A nanobody against a DUF6455 protein, step by step

A tyrosine juts from a helix of the target, a DUF6455 domain-containing protein from Salibaculum, with a tryptophan beside it. All three binding loops of the starting nanobody gather around this tyrosine. Nothing here was measured: structures and outcomes alike are computed predictions.

Target sequence: MTKLGDTREHYWLMLGMARARGVDLGQAMKDGRLSAPDYAEMVTACRSCTQPGACRKLLDSHASLATGPGYCVNQDKLSALAE

Starting nanobody: QVQLVESGGGLVQAGGSLRLSCVVSGSISSTYAMGWYRQAPGKQRELVAAILEFDVTEYVDSVKGRFTISKDNAKKTVYLQMNSLKPEDTADYFCNLWTDSPHEGDVWGQGTQVTVSS

A model of the two together, with the target as the first chain:
């Protein structure tokens, strides 16, 4: 399967994961730590994830995460932004 | 309470243009994402275009290059500029605001009908 996941669903999952990791994507953009192309890339990367159900369950049960799950394609980006 | 009101639809000949407006009323955050959707008779509602933060946009392939989504934050209005219209673009067009509350994201307006004659 090469189709990307639903844009709205993954928009919310990406924002939820960022929040759980203590990353404010809006503030990162205002601070110049995250560019518009980087933001678009993160959305597309999240849409390529094959485990949205697991991601949703994790975010539903955890308000914060010290590290993201191994399957999260935005893990490295979020870790860099959380520094 | 958030309300969405679509306007700008109508009857247009193939090759023509229309500009749809979605006015958002009520209290919303200063940052928001939203999608324009359409529903042709007998079909499911489908996402046509979305606009995210930093004016990041997505389009369904069939409208890419012909439709442009944009927003005016001062007026709380999101637009869909539709150029080079085709009969297959005939549908009811709806906007849906993607808020930080999933329940508010299920609020739809009445829609605006676009009919493209050949």
């Amino acid at each position: 399967m090469t189709k990307l996941g639903d844009t709205r669903e993954h928009y919310w999952l990406m924002l939820g994961m960022a929040r759980a990791r203590g990353v404010d994507l809006g503030q990162a953009m205002k601070d110049g730590r995250l560019s518009a192309p980087d933001y678009a890339e993160m959305v597309t990367a999240c849409r390529s994830c094959t485990q949205p159900g697991a991601c949703r369950k994790l975010l539903d049960s955890h308000a914060s995460l010290a590290t993201g799950p191994g399957y999260c394609v935005n893990q490295d980006k979020l870790s860099a932004l959380a520094e | 309470q958030v309300q969405l009101v679509e306007s700008g639809g109508g009857l247009v000949q193939a090759g023509g243009s229309l500009r749809l407006s979605c006015v958002v009323s009520g209290s919303i955050s200063s940052t928001y994402a939203m999608g324009w959707y359409r529903q042709a008779p007998g079909k499911q509602r489908e996402l046509v275009a979305a606009i995210l933060e930093f004016d990041v946009t997505e389009y369904v392939d069939s409208v890419k290059g012909r439709f442009t989504i944009s927003k005016d934050n001062a007026k709380k209005t999101v637009y869909l500029q539709m150029n080079s219209l085709k009969p297959e673009d005939t549908a009811d067009y709806f906007c849906n605001l993607w808020t930080d509350s999933p329940h508010e994201g299920d609020v739809w307006g009445q829609g605006t009908q676009v009919t493209v004659s050949s």

Numbering runs sequentially along each chain, not by an antibody scheme. Each step makes substitutions in the template, the best nanobody so far.

The first step combines Tyr32Asp in CDR1 with Ser101Pro and Pro102Arg in CDR3. Tyr32 has no steady contact, while Ser101 grazes the target's Trp12 and Pro102 its Arg8. The complex with this variant is predicted to be tighter, and it becomes the template. Pro101 rests against Trp12, Asp32 brushes it, and Arg102 meets the target's Arg19 despite their like charges. Proline suits an aromatic face, but no substitution can be credited alone.

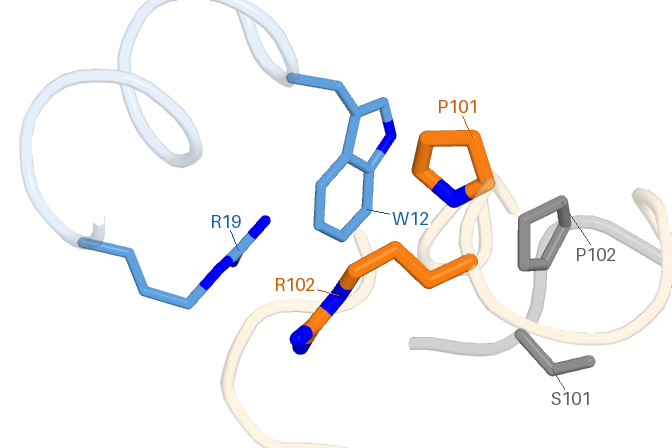
Pro102Arg and Ser101Pro near Trp12 and Arg19, with the old binder laid onto the new pose, old side chains gray, new ones orange and target residues blue. The close-ups each come from a single predicted structure, whose polar contacts are dashed; the text counts only contacts that most of the models share.

Next come Leu52Ile and Phe54Met in CDR2, with Asn96Tyr in CDR3. On the target, Leu52 touches Tyr11 and Val43, Phe54 covers Gly26, Met29 and Tyr39, and Asn96 skims Arg8. Engineered into the template, the trio loosens predicted binding sharply and is dropped. No reliable pose emerges, leaving the cause open.

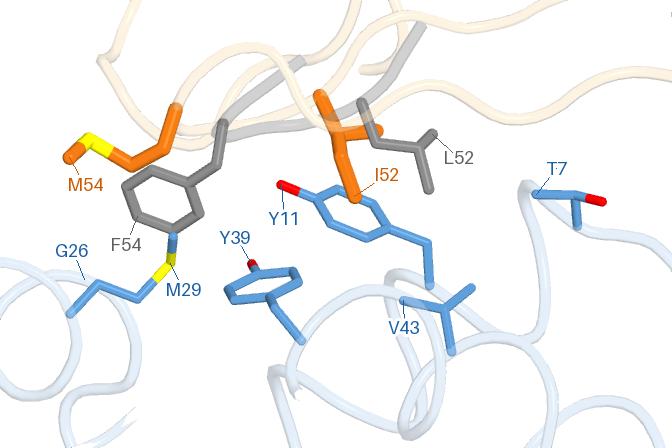
Phe54Met and Leu52Ile among the target's Tyr11, Met29, Tyr39 and Val43.

Thr31Tyr, Val56Ile and Asp106Gly touch all three loops. Thr31 makes a backbone hydrogen bond to the target's Tyr11, Val56 lies against its Tyr39 and Ala40, and Asp106 forms a salt bridge with its Arg8. The variant loses predicted affinity and is set aside. Tyr31 and Ile56 keep the old contacts, while Gly106 hardly reaches Arg8. That loss may contribute, but it is not isolated.

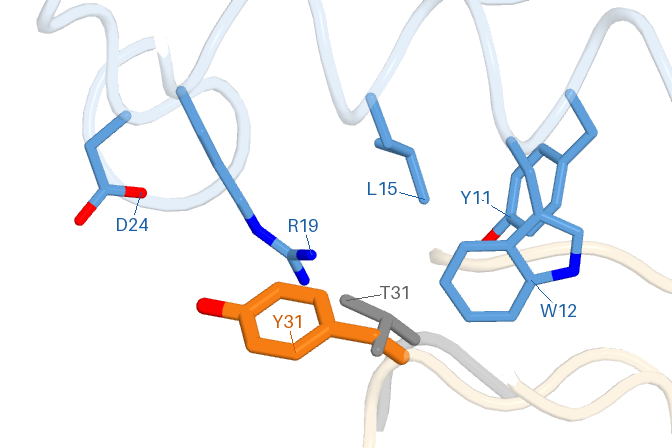
Thr31Tyr near the target's Tyr11, Trp12 and Leu15.

Thr31Lys alone alters the same CDR1 residue, whose backbone bonds to the target's Tyr11. The modelled complex is about as tight as before, so the template stays. Lys31 keeps the bond, which needs no particular side chain, and leans on the target's Trp12, but its charge finds no partner.

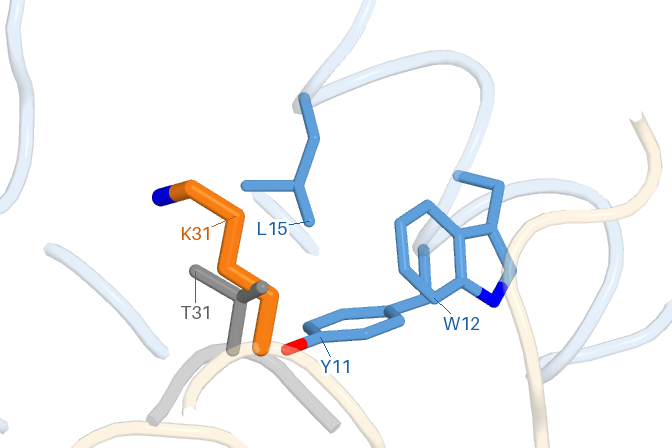
Thr31Lys beside the target's Tyr11, Trp12 and Leu15.

Thr99Val replaces a CDR3 residue that only brushes the target's Trp12. Introduced into the template, it preserves predicted binding and is not kept. Val99 hydrogen-bonds to Trp12 through the backbone, and the threonine hydroxyl appears dispensable.

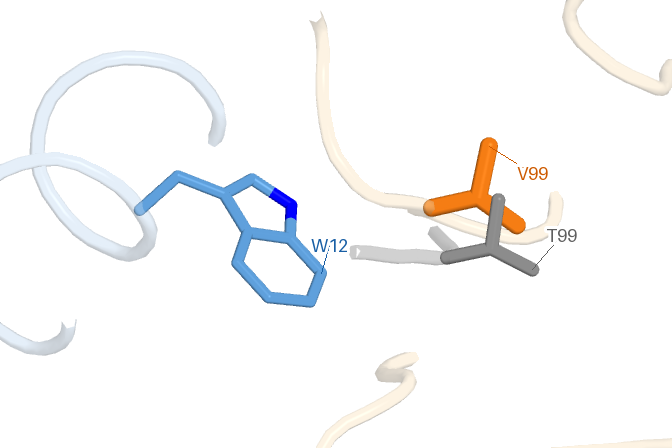
Thr99Val next to the target's Trp12.

Thr99Pro puts a ring at that same light contact. The variant keeps its predicted affinity, and Thr99 stays. The backbone bond to the target's Trp12 appears again, and the binder's Asp100 pairs with the target's Arg19, to no evident benefit. Position 99 seems fairly indifferent to these compact side chains.

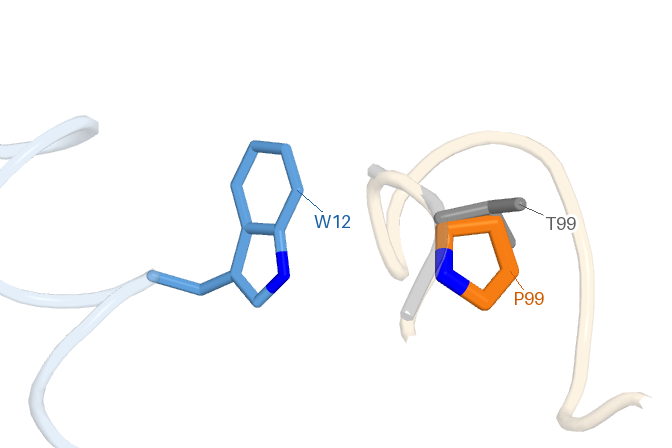
Thr99Pro next to the target's Trp12.

Leu52Ala trims the side chain that sits against the target's Tyr11 and Val43. The complex is predicted to be weaker, and the leucine stays. The variant has no dependable pose; plausibly a methyl group is too small to fill the space beside the tyrosine ring.

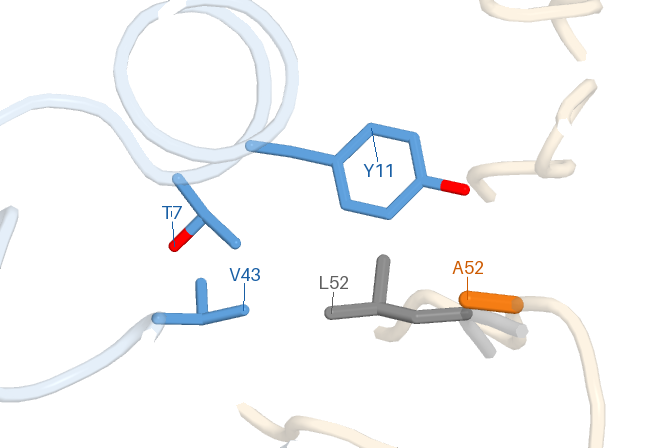
Leu52Ala near the target's Thr7, Tyr11 and Val43.

Asp106Asn neutralizes the residue that pairs with the target's Arg8. Built into the template, it leaves predicted binding about the same and is not adopted. Asn106 still lies against Arg8 without the salt bridge, suggesting that the charge is worth little here.

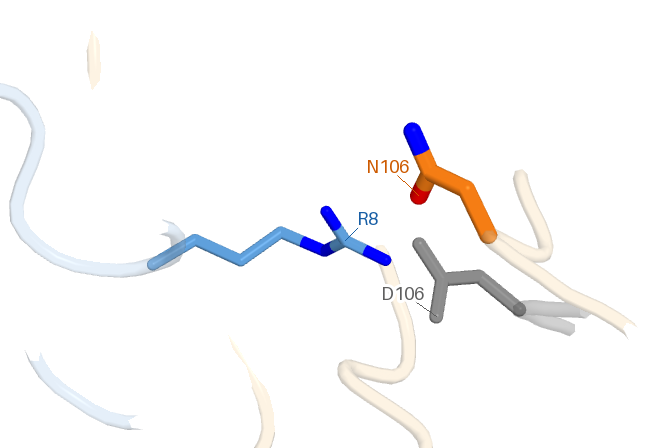
Asp106Asn beside the target's Arg8.

Phe54Met now comes alone, replacing the ring that covers the target's Gly26, Met29 and Tyr39. The variant gains a great deal of predicted affinity and becomes the template. Met54 keeps Gly26 and Met29 but trades Tyr39 for Lys30. The binder's Val56 also reaches Met29, and its framework Leu47 meets the target's Thr7. A flexible, unbranched chain probably fits where a rigid ring did not, letting the nanobody settle. The earlier trio's loss therefore points toward Leu52Ile or Asn96Tyr.

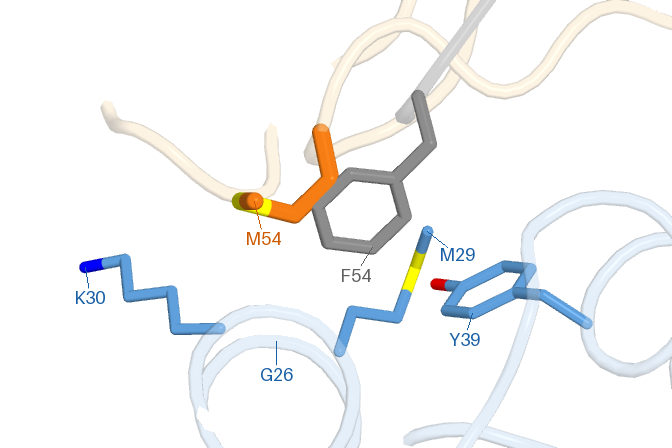
Phe54Met among the target's Gly26, Met29, Lys30 and Tyr39.

The next step joins Leu52Lys, Asp100Leu and Asp106Asn. Leu52 now touches the target's Tyr11 and Tyr39, Asp100 its Trp12 and Arg19, and Asp106 its Arg8. The complex is predicted to be far weaker, and the set is discarded. No pose is trustworthy. Asn106 was tolerated earlier, so suspicion falls on burying a charge at 52 or losing the acid at 100.

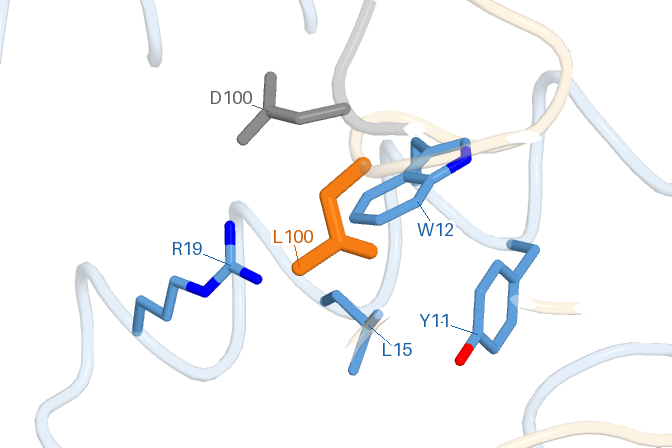
Asp100Leu near the target's Trp12, Leu15 and Arg19, with the variant laid onto the earlier design's pose.

Thr31Lys returns on the Met54 template, where Thr31 bonds to the target's Tyr11 and touches its Trp12 and Leu15. Engineered into this background, it tightens predicted binding and is carried forward. Lys31 now forms a salt bridge with the target's Asp24, although the binder's Asp100 loses its bridge to Arg19. The fit around Met54 may have brought Asp24 within reach, which would explain why the same lysine did little before.

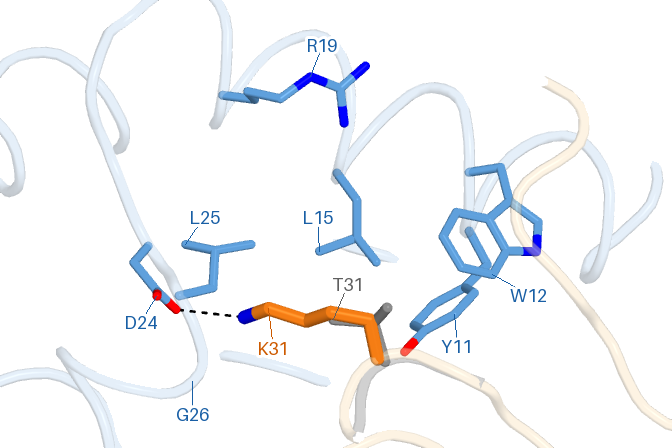
Thr31Lys with the target's Tyr11, Trp12 and Asp24.

Glu58Tyr changes a CDR2 residue that grazes the target's Ala40 and Val43. The variant keeps its predicted affinity and is not taken up. Tyr58 lies against both, reaches the target's Thr7, and hydrogen-bonds to its Thr44 and Arg47. The contacts do not explain why this brings no gain.

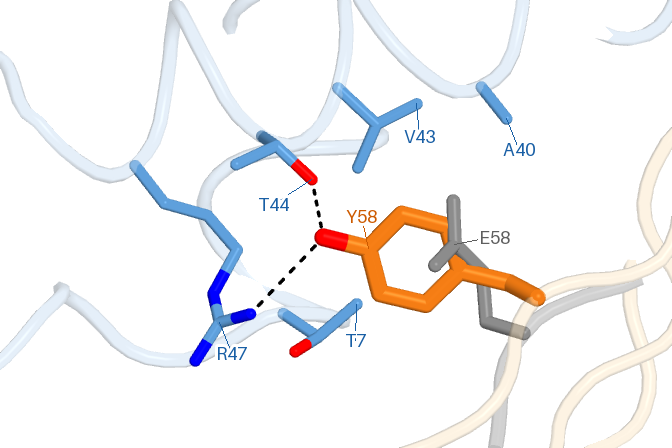
Glu58Tyr among the target's Thr7, Ala40, Val43, Thr44 and Arg47.

Gly105Pro alters a CDR3 residue with no lasting target contact. The complex is predicted to be weaker, so glycine stays. Pro105 makes no steady contact either. The cost may lie in loop shape, since glycine allows backbone angles that proline cannot adopt.

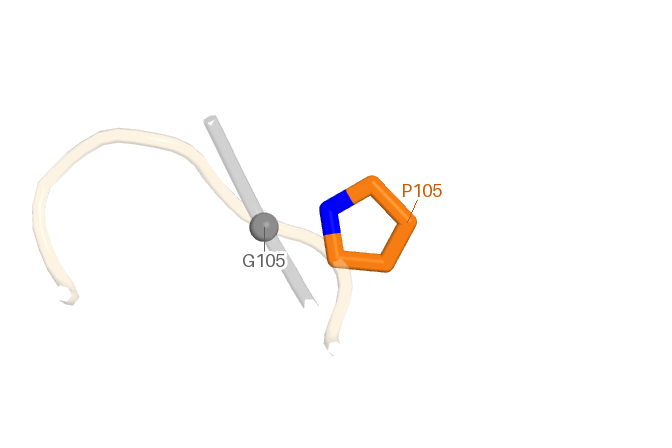
Gly105Pro, with no target residue close enough to draw.

Val56Pro replaces a residue nestled against the target's Met29, Ala36, Tyr39 and Ala40. Placed in the template, it loosens predicted binding greatly and is rejected. Pro56 loses only Ala40, which seems too little for such a drop. Proline also lacks a backbone NH and may distort CDR2.

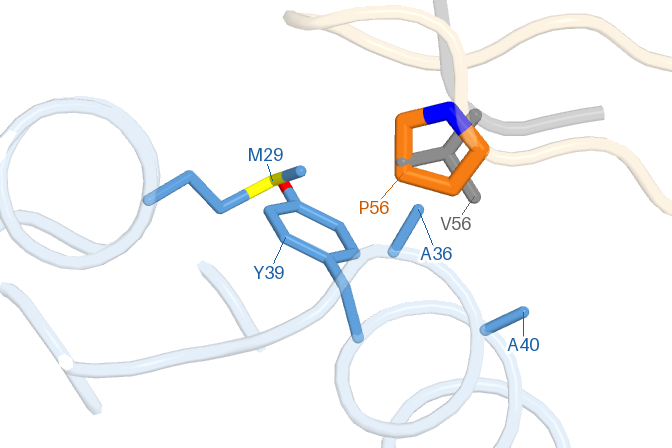
Val56Pro against the target's Met29, Ala36, Tyr39 and Ala40.

Lys31Asp, Met54Phe and Arg102Pro come together. On the target, Lys31 pairs with Asp24, Met54 covers Gly26, Met29 and Lys30, and Arg102 sits near Arg19. The variant loses much of its predicted affinity and is dropped. Asp31 cannot pair with Asp24, Phe54 shifts back to Tyr39, and Pro102 has no steady contact. The changes at 31 and 54 each remove an earlier gain, so both likely contribute.

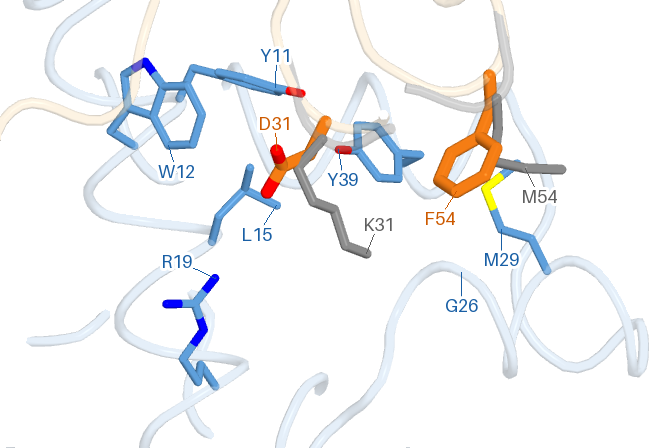
Lys31Asp and Met54Phe near the target's Tyr11, Trp12, Gly26, Met29 and Tyr39.

Another step combines Lys31Arg, Asn96Leu and Asp100Tyr. Lys31 bridges to the target's Asp24 and, like Asp100, touches its Trp12, while Asn96 skims its Arg8. The modelled complex is far weaker, and the template stands. Arg31 keeps the bridge but leaves Trp12, Leu96 presses on Arg8, and Tyr100 covers Trp12 and the target's Leu15. The binder's Thr99 loses its backbone bond to Trp12, so added bulk may displace CDR3, though no single cause is isolated.

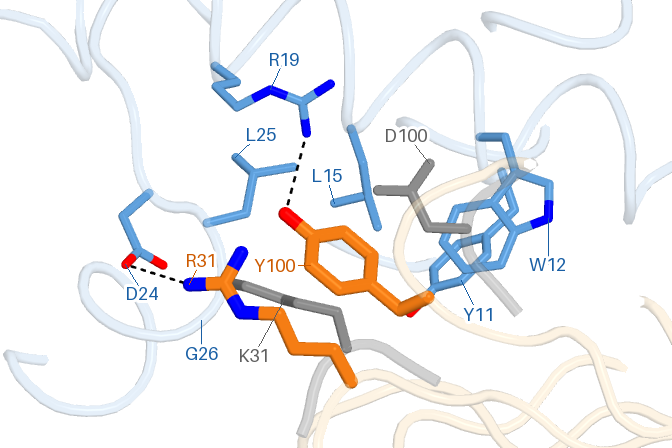
Lys31Arg and Asp100Tyr around the target's Trp12, Leu15 and Asp24.

Leu52Tyr, Trp98Asp and Thr99Ala follow. On the target, Leu52 touches Tyr11, Trp98 spans Thr7, Arg8 and Tyr11, and the Thr99 backbone bonds to Trp12. Engineered into the template, the set loosens predicted binding severely and is discarded. No credible pose remains. Position 99 tolerated other substitutions, so crowding at 52 and loss of the broad ring at 98 are likelier causes.

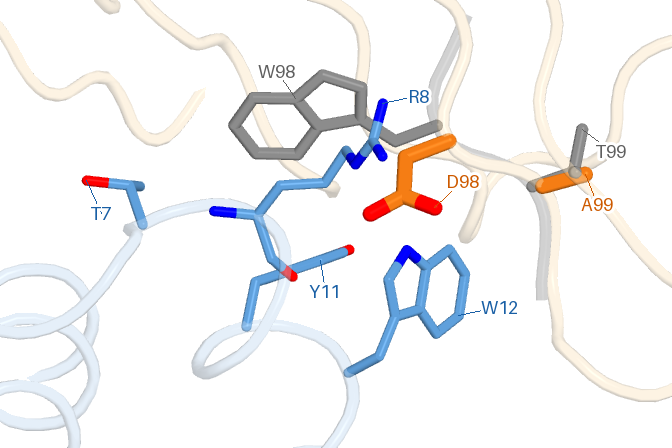
Trp98Asp and Thr99Ala by the target's Thr7, Arg8, Tyr11 and Trp12.

The best design overall carries Thr31Lys, Tyr32Asp, Phe54Met, Ser101Pro and Pro102Arg. It has a confidently modelled interface and is predicted to bind far more tightly than the start.

Final nanobody: QVQLVESGGGLVQAGGSLRLSCVVSGSISSKDAMGWYRQAPGKQRELVAAILEMDVTEYVDSVKGRFTISKDNAKKTVYLQMNSLKPEDTADYFCNLWTDPRHEGDVWGQGTQVTVSS

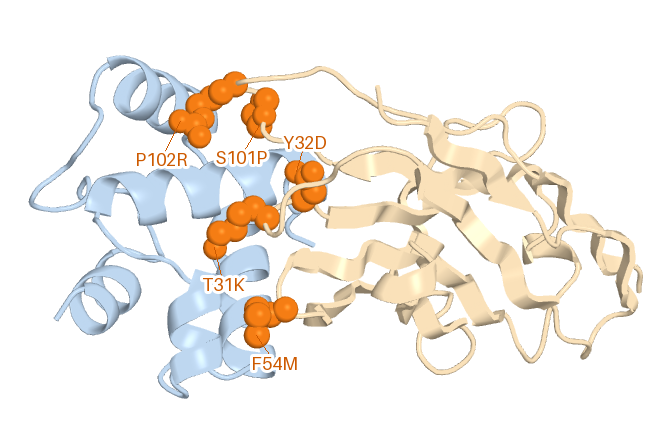
The whole final complex, with the target pale blue, the binder pale orange and side chains that differ from the start as orange spheres.

The predictions favor a binder that surrounds the target's Tyr11 with nonpolar side chains, here Ala33, Leu52 and Trp98. Every variant that replaced Leu52 fared worse, though only alanine was tried alone. The target's Met29 patch prefers flexible methionine to phenylalanine at 54, with valine beside it at 56. With Met54 in place, lysine at 31 is favored, apparently because it reaches the target's Asp24. The binder's Asp100 and Pro101 cover the target's Trp12, and its Glu53 hydrogen-bonds to Tyr39, though none was tested alone.

Positions 58 and 99 allow some freedom, as does the charge at 106. The predictions argue against proline at 56 or 105 and against shrinking Leu52, and less directly against an acid at 31 or 98 and extra bulk at 96 or 100. On this target, added contacts alone do not guarantee tighter predicted binding.